# Tuning an antibody Fv against an OB-fold protein

The target is the nucleic acid binding OB-fold protein (tRNA/helicase-type) from Methanococcus voltae.

Target sequence: MYKLQKICELSDIDSTVALIGNVKLVDYKGKKLKLYDETGEIVVSKVDGHYEKDDTLMILGILKLTPRGNVIYSNKVAKISDEIGKNAQIIEKYVSNICKY

Starting Fv, with heavy chain (HC) and light chain (LC) each numbered sequentially: VH: EVQLVESGGGLVQPGRSLRLSCAASGFNLRIGDNHWVRQAPGKGLEWVSGINAVGGRTDYADSVKGRFTISRDNAKNSLYLQMNSLRAEDTALYYCAKKVFGSGYKREEYDYWGQGTLVTVSS VL: DIQMTQSPSSLSASVGDRVTITCRASQSIFDDVNWFQHKPGKAPKLLIYGASNLQSGVPSRFSGSGSGTDFTLTISSLQPEDFATYYCQQDYYTPRITFGQGTKLEIK

This is the structural model for those sequences.
Amino acid sequence: MYKLQKICELSDIDSTVALIGNVKLVDYKGKKLKLYDETGEIVVSKVDGHYEKDDTLMILGILKLTPRGNVIYSNKVAKISDEIGKNAQIIEKYVSNICKY
Amino acid sequence: EVQLVESGGGLVQPGRSLRLSCAASGFNLRIGDNHWVRQAPGKGLEWVSGINAVGGRTDYADSVKGRFTISRDNAKNSLYLQMNSLRAEDTALYYCAKKVFGSGYKREEYDYWGQGTLVTVSS
Amino acid sequence: DIQMTQSPSSLSASVGDRVTITCRASQSIFDDVNWFQHKPGKAPKLLIYGASNLQSGVPSRFSGSGSGTDFTLTISSLQPEDFATYYCQQDYYTPRITFGQGTKLEIK
């Protein structure tokens, strides 16, 4: 169901998505945050829980298009260790060669 | 050694069209967002249009919406701006610009700009 | 659109002076503000990203602060090469970005 992707690989509205990235900023009031990886950034909304800048997160959710742009409506957010995130990013680097074409 | 090189500027009459190109080397334009930014003589920087990494979503400044079209050709690693129904107020130096994030765990941002291509709209 | 209003629009100062330029967003944009230096004949140069992060290669006399709607760029001791036009820029709703109108910093 969920396929791990780089942000630049996201395109299919209403598809299920899985991402690993780092927190750029957090809007606690709006229950949202911005996530980034080396390929881009994206807003993640419907976030319950407290995260900080540069936390490494795994996000499972649905890609949506809103009047303000693309967002992910989160189903699950998990803080993971930087080491686990680093290993996953190495694998994603090989996959993200697809984004370079 | 990232480079962005704009081309396609020139002198055109009002009402005519022009297509600007931005050739990228050293990285993939599909990564991150891409922008056209212009500066008219004696004026400040004005964002014209952008294309998003996610889904190739485009957006435009109100002053050019309906007349200008941004596009990206990933195979040629090039960004384009099709400018139709040109007006005197479109006279400006047009920059191609791009933001990229670093691959580390700490937030690092890098910005790349071309040197610009001049568009003059005059009778 | 998110409007970015800079103050002042122009400023005269001497080498060694401390200069503060402000920027106000029409809505909260958290820390999604960048500061650029622009000299005639050159491409704009990123100084500060994310309101307060100094870009690599930029002298430490430049600093940024603020969050929400109010942001500042500070140059602690002006140098001759700092006379330029400065812009704040928001990138909160990408790809749509906006620049402030600019602040021209001139030698006194």

All structures and binding effects described here are computed predictions rather than measurements.

## The heavy- and light-chain contact loops

Trial 1 makes HC V54H and HC S103Y. HC V54 sits against target I7, L10, I42 and N70, while HC S103 grazes target E38. The binder ends up with far worse predicted binding. The histidine hydrogen-bonds to target E41 and N70 but loses L10, and the tyrosine reaches target D37, E38 and G85. A polar ring may suit the greasy patch less well than valine, though either substitution could be responsible.

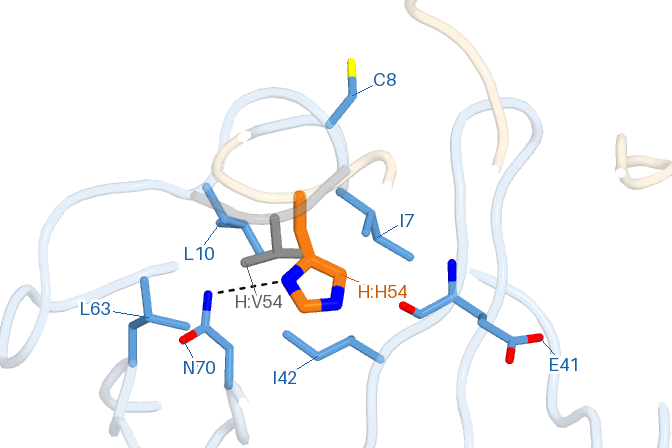
HC V54H beside target I7, L10, I42 and N70, with the old side chain gray, the new one orange and target residues blue. Each close-up shows one of several predicted models, with close polar atoms joined by dashes; the description keeps to bonds found in a majority of the models.

Trial 2 returns to the starting Fv, still the parent sequence, for LC F30K and LC D32V. The phenylalanine rests on target D27, and the aspartate forms salt bridges with target K24 and K34. The variant's predicted affinity drops sharply. It cannot be placed reliably on the target, so there are no new contacts to explain the loss.

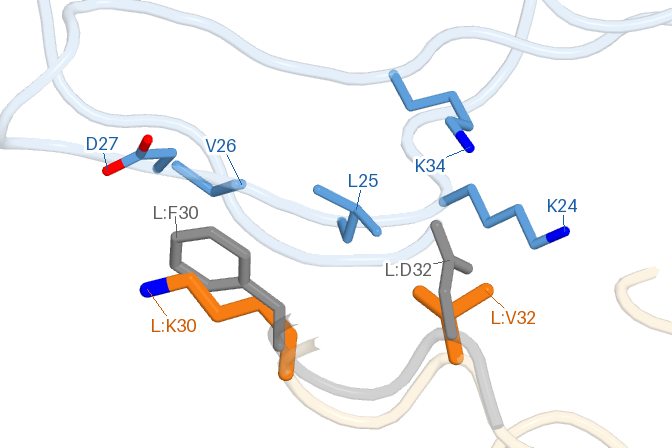
LC F30K and LC D32V near target K24, L25, D27 and K34.

Trial 3 pairs HC G32I with LC Y92P. Both original residues hydrogen-bond through their backbones, to target T39 and K34 respectively. This pair is expected to worsen binding greatly, and no dependable bound arrangement emerges. Replacing flexible glycine with a branched residue, or constraining a backbone with proline, could distort the loops that make those bonds.

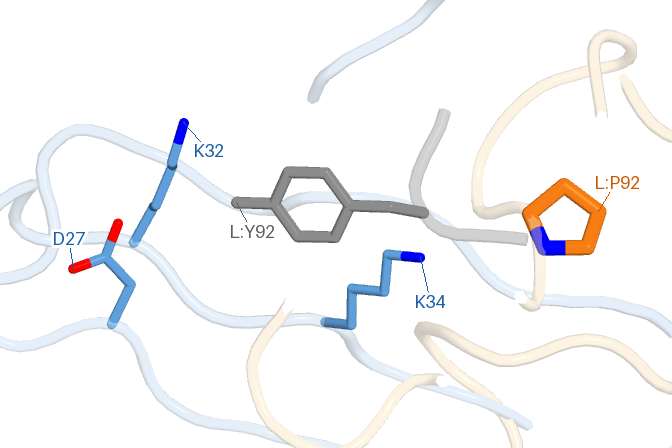
LC Y92P laid onto the parent sequence's pose, near target D27, K32 and K34.

Trial 4 tries HC R107Q and LC F30N. The arginine lies against target K24 and Y36, with backbone hydrogen bonds to Y36 and D54, and the phenylalanine covers target D27. With these substitutions, modelled binding comes out much weaker than for the parent sequence. The complex is too uncertain to interpret, although both shorter side chains offer less surface for packing.

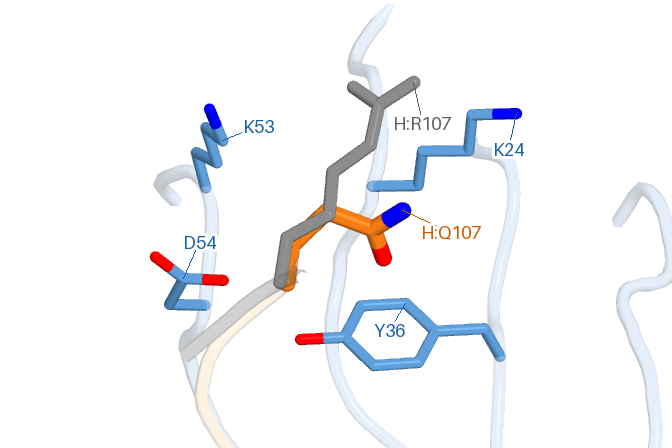
HC R107Q with target K24, Y36, K53 and D54.

Trial 5 introduces HC Y105D and LC D31W. The tyrosine contacts target D82 and K86, and the aspartate pairs with target K53. As for this combination, the Fv is predicted to bind worse. HC D105 makes no lasting contact, while LC W31 settles on target L25, V26 and D27. The new packing apparently fails to repay the lost tyrosine contacts and salt bridge.

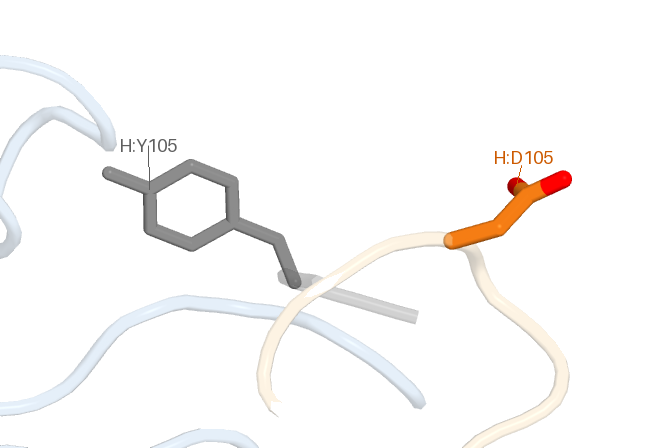
HC Y105D, with the old binder laid onto the new pose and no target residue near enough to draw.

Trial 6 makes HC I31F and LC Y93F. The isoleucine touches target T39, and the tyrosine both leans on and hydrogen-bonds to target R68. Computed affinity decreases steeply. HC F31 reaches target T39, S96 and C99, and LC F93 stays against R68 without the hydrogen bond. These contacts do not readily explain so large a loss, a reminder that touching more residues need not help.

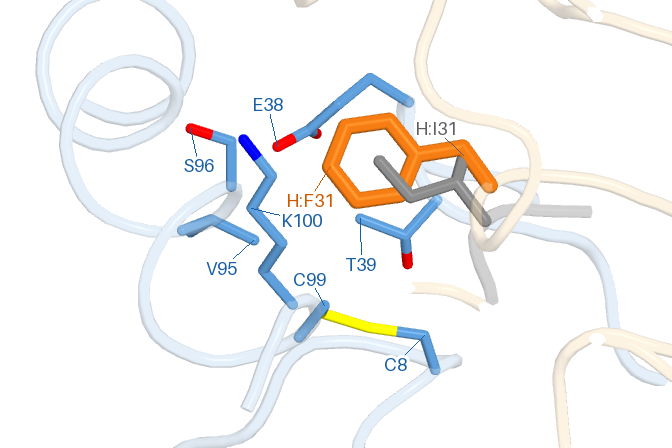
HC I31F among target C8, T39, S96 and C99.

Trial 7 changes neighbours, LC D91W and LC Y92L. Both original backbones hydrogen-bond to target K34, and the aspartate sits near the similarly charged target E41. In the prediction, the pair severely impairs binding. No trustworthy placement is found. Tryptophan might crowd the loop, or the tyrosine ring might help shape it, but the trial cannot separate these ideas.

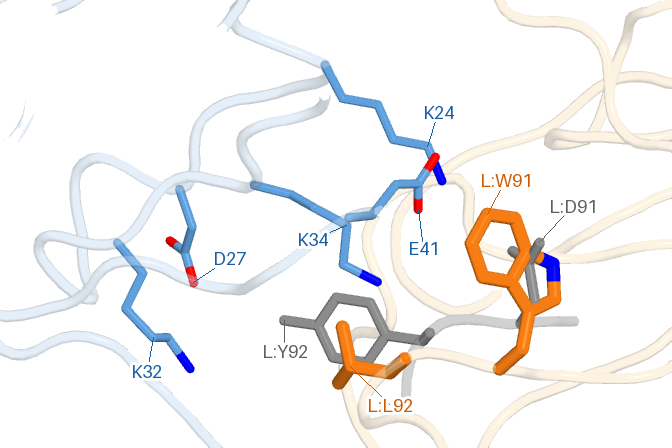
LC D91W and LC Y92L near target K24, K34 and E41.

## Around target K24, Y36 and E41

Trial 8 combines HC R30Q with HC F101R. HC R30 hydrogen-bonds to the backbone of target C8, and HC F101 nestles among target K24, Y36, G40 and E41. Predicted binding comes out weaker than for the parent sequence. The Fv docks differently, and neither new residue holds a contact. Removing the ring plausibly takes away an anchor, though HC R30Q may contribute.

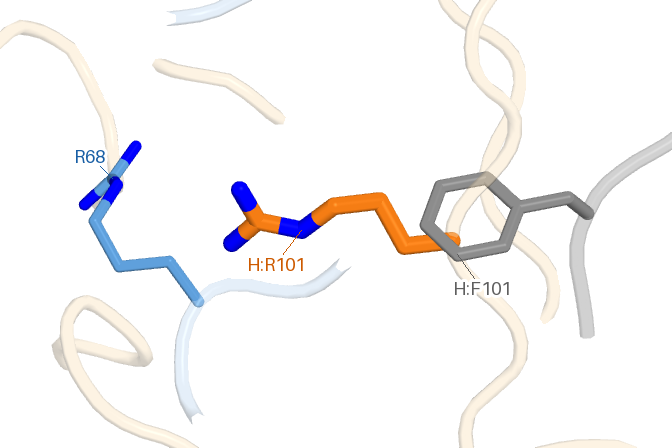
HC F101R and target R68, with the old binder laid onto the new pose.

Trial 9 combines HC R57Q with HC F101Y. The arginine only brushes target L65 and N70, while the phenylalanine occupies the site formed by target K24, Y36, G40 and E41. The binder ends up with better predicted binding, and this variant becomes the parent sequence.

HC Y101 keeps the ring's packing and adds hydrogen bonds to target K24 and E41, as suits a hydroxyl that can both accept and donate. HC Q57 lies against target G69 and hydrogen-bonds to N70. Both seem to satisfy nearby polar groups, so neither gets sole credit.

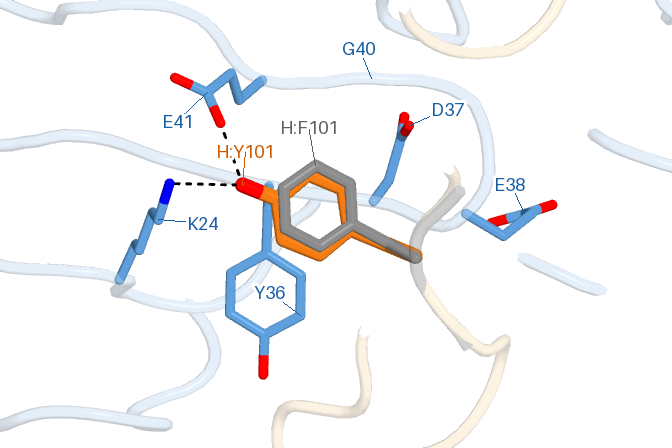
HC F101Y among target K24, Y36, G40 and E41.

Trial 10 makes LC D32L and LC N53R. The aspartate pairs with target K24 and K34 and touches L25, while the asparagine has no regular partner. The variant's predicted affinity increases, and both substitutions carry forward.

LC L32 rests against target K24 and L25, and HC E109 now forms a salt bridge with that lysine. LC R53 pairs with target D54 despite lying beside the positive target K53. Leucine probably suits the lysine's hydrocarbon stem while another acid balances its charge, but the arginine's salt bridge could equally drive the gain.

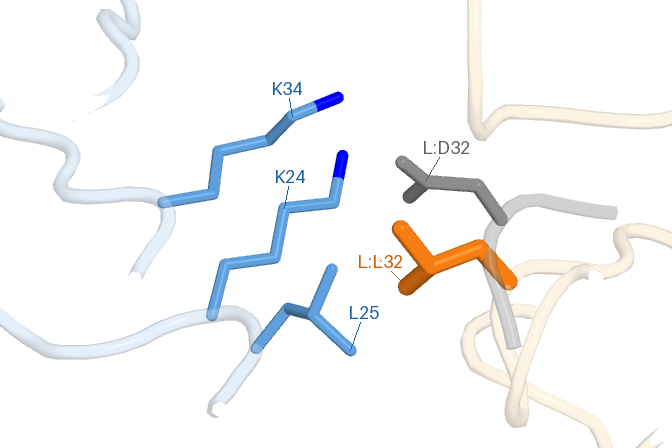
LC D32L beside target K24, L25 and K34.

Trial 11 introduces HC D111Y and LC Y93E. The aspartate has no persistent target contact, and the tyrosine now just skims target R68. This pair is expected to improve binding, and it joins the parent sequence. Neither new side chain engages the target steadily, but hydrogen bonds appear between the HC F27 backbone and target Y101, and between LC T94 and target K34. The benefit may be indirect, and the contacts leave its cause open.

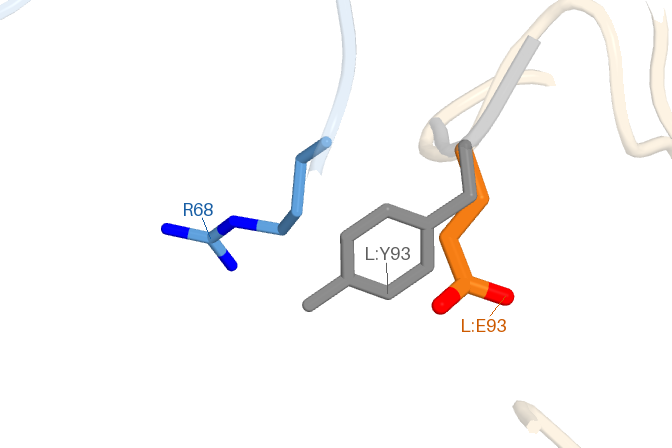
LC Y93E with target R68.

Trial 12 tries HC Y101R and LC D31L. The tyrosine fills its site with hydrogen bonds to target K24 and E41, and the aspartate pairs with target K53. With these substitutions, computed binding comes out far weaker than for the parent sequence. HC R101 touches target Y36 and forms a salt bridge with E41, but puts positive charge beside K24. LC L31 finds no partner, and HC E109 loses its bridge to target K24. Together with trial 8, this suggests that the mixed-charge site prefers a neutral ring, although neither trial isolates the arginine.

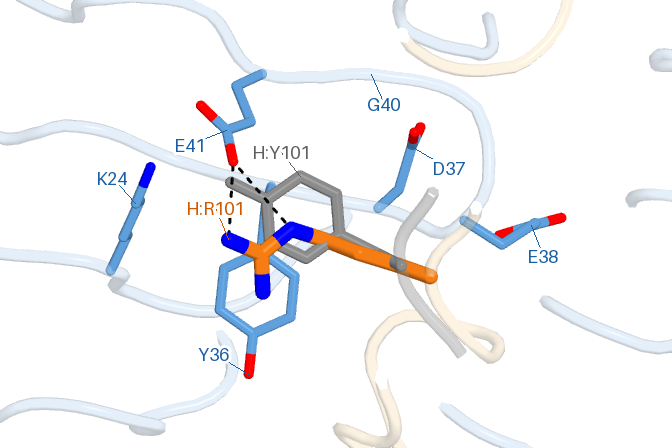
HC Y101R among target K24, Y36 and E41.

## The flanks of CDR-H3 and the neighbouring loops

Trial 13 makes HC R107Y and LC F30Y. The arginine now hydrogen-bonds to target D54 and T56 and forms a salt bridge with D82. The phenylalanine lies across target L25 and D27. The Fv ends up binding worse in the prediction. HC Y107 rests on target Y36 and K53 instead, and LC Y30 keeps only target L25. Losing the arginine's polar network is a likely cost, alongside the reduced light-chain packing.

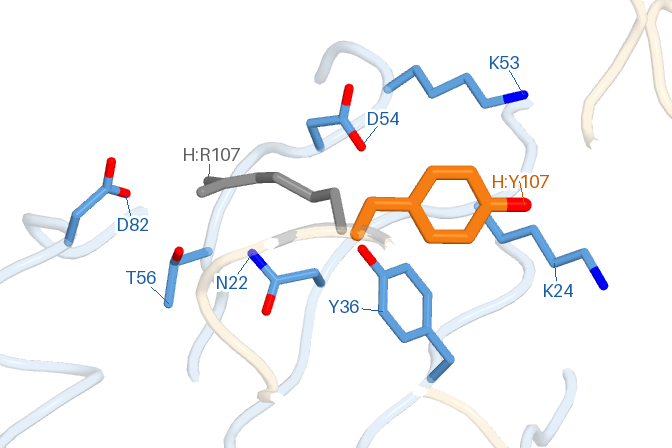
HC R107Y with target Y36, K53, D54, T56 and D82.

Trial 14 pairs HC Y105R with LC D31T. The tyrosine leans on target K86, and the aspartate bridges to target K53. Modelled affinity decreases. HC R105 makes no stable contact, and LC T31 offers target K53 a neutral hydrogen bond. Hydrogen bonds from HC F27, HC N28 and LC T94 also disappear. Arginine may be unwelcome beside a lysine, and threonine cannot reproduce the charge pairing.

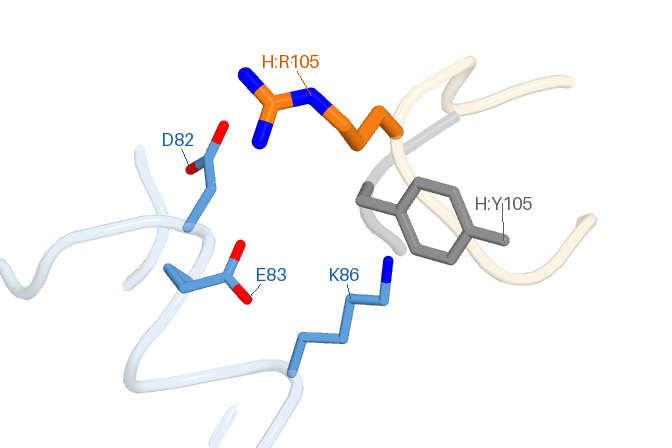
HC Y105R near target D82, E83 and K86.

Trial 15 introduces HC I31S and HC E109L. The isoleucine sits against target T39 and C99, and the glutamate pairs with target K24. These substitutions are predicted to worsen binding. Serine retains only target T39, leucine has no steady partner, and HC F27 and N28 lose contacts at the target's C-terminal end. Reduced packing, the missing salt bridge or both could account for it.

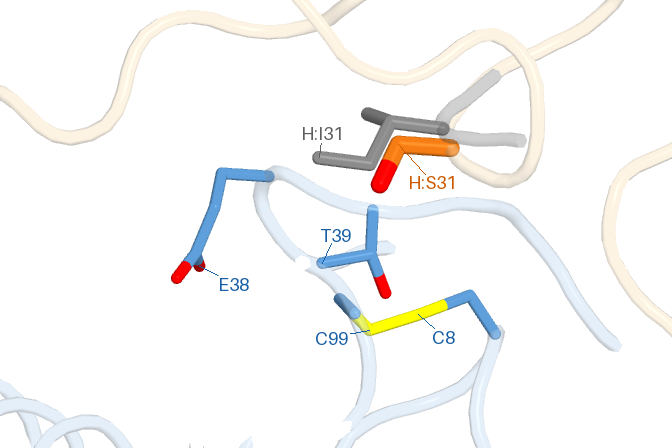
HC I31S beside target C8, E38, T39 and C99.

Trial 16 tries HC Y105E and LC L32Y. The tyrosine contacts target K86, and the leucine fits against target K24 and L25. Predicted binding comes out much weaker than for the parent sequence, with no reliable geometry to inspect. One possibility is that a ring at LC 32 is too bulky for the space leucine occupies.

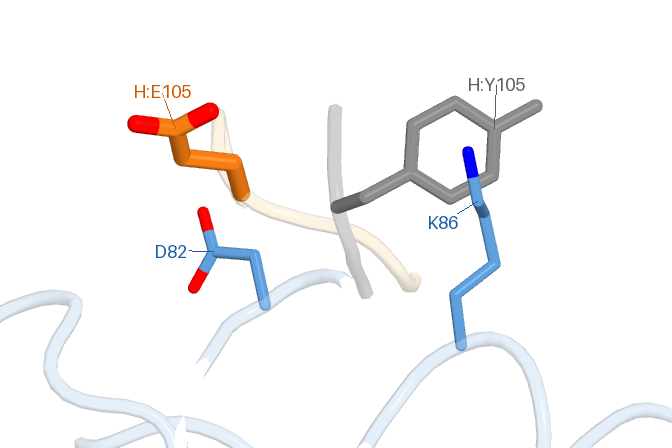
HC Y105E laid onto the parent sequence's pose, near target D82 and K86.

Trial 17 combines HC G55N with HC Y105E. The glycine lightly touches target L10, and the tyrosine rests on target K86. As for this pair, the Fv is predicted to bind about as well as before, and the parent sequence stays unchanged. HC N55 contacts target S11 and hydrogen-bonds to its backbone, while HC E105 only grazes target K86. Since HC Y105E is tolerated here, LC L32Y is the likelier problem in trial 16, unless the asparagine is masking a loss.

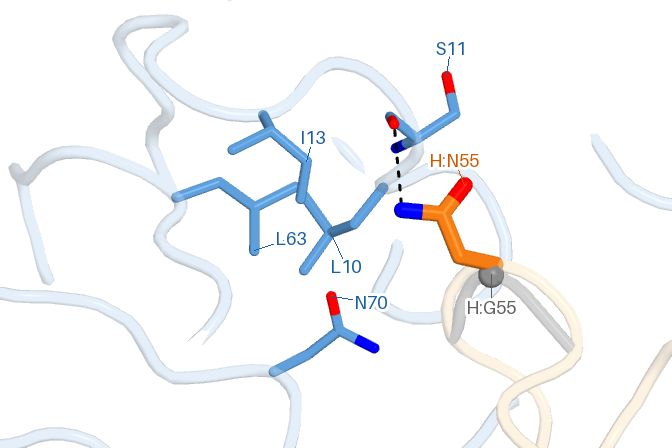
HC G55N near target L10, S11, I13 and N70.

## The resulting interface

The best design overall comes from trial 11 and is predicted to bind far better than the starting Fv, with a confidently modelled interface. It carries HC R57Q, F101Y and D111Y, plus LC D32L, N53R and Y93E.

Final sequence: VH: EVQLVESGGGLVQPGRSLRLSCAASGFNLRIGDNHWVRQAPGKGLEWVSGINAVGGQTDYADSVKGRFTISRDNAKNSLYLQMNSLRAEDTALYYCAKKVYGSGYKREEYYYWGQGTLVTVSS VL: DIQMTQSPSSLSASVGDRVTITCRASQSIFDLVNWFQHKPGKAPKLLIYGASRLQSGVPSRFSGSGSGTDFTLTISSLQPEDFATYYCQQDYETPRITFGQGTKLEIK

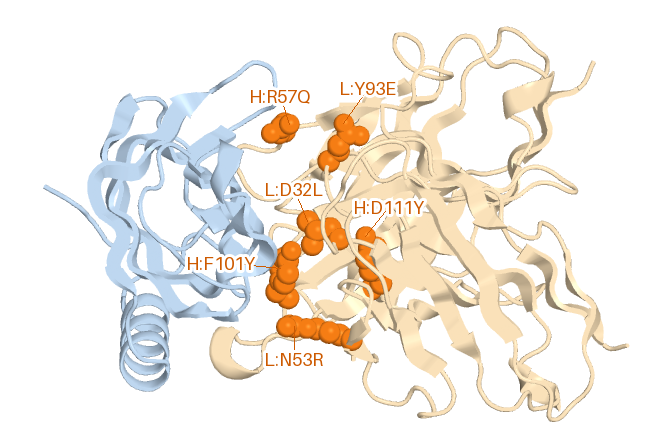
The whole final complex, with the target pale blue, the binder pale orange and side chains that differ from the start shown as orange spheres.

The predictions favor a neutral aromatic ring at HC 101 against target K24, Y36, G40 and E41, with tyrosine adding hydrogen bonds. Around target K24, they favor leucine at LC 32 for packing and acids at HC 109 and LC 91 for charge balance. Further out, the preferred design matches charges: LC D31 with target K53, LC R53 with target D54, and HC R107 with target D82.

Medium-sized aliphatic residues appear to suit HC 31, against target T39 and C99, and HC 54, against target I7 and I42. Glutamine at HC 57 reaches the backbone around target N70, and phenylalanine at LC 30 covers target L25 and D27.

The predictions argue against arginine at HC 101, bulky rings at HC 31 or LC 32, removing the acid at LC 31, and disturbing the loops at HC G32 or LC D91 and Y92. Because every substitution is tried with a partner, each of these single-position preferences remains an inference.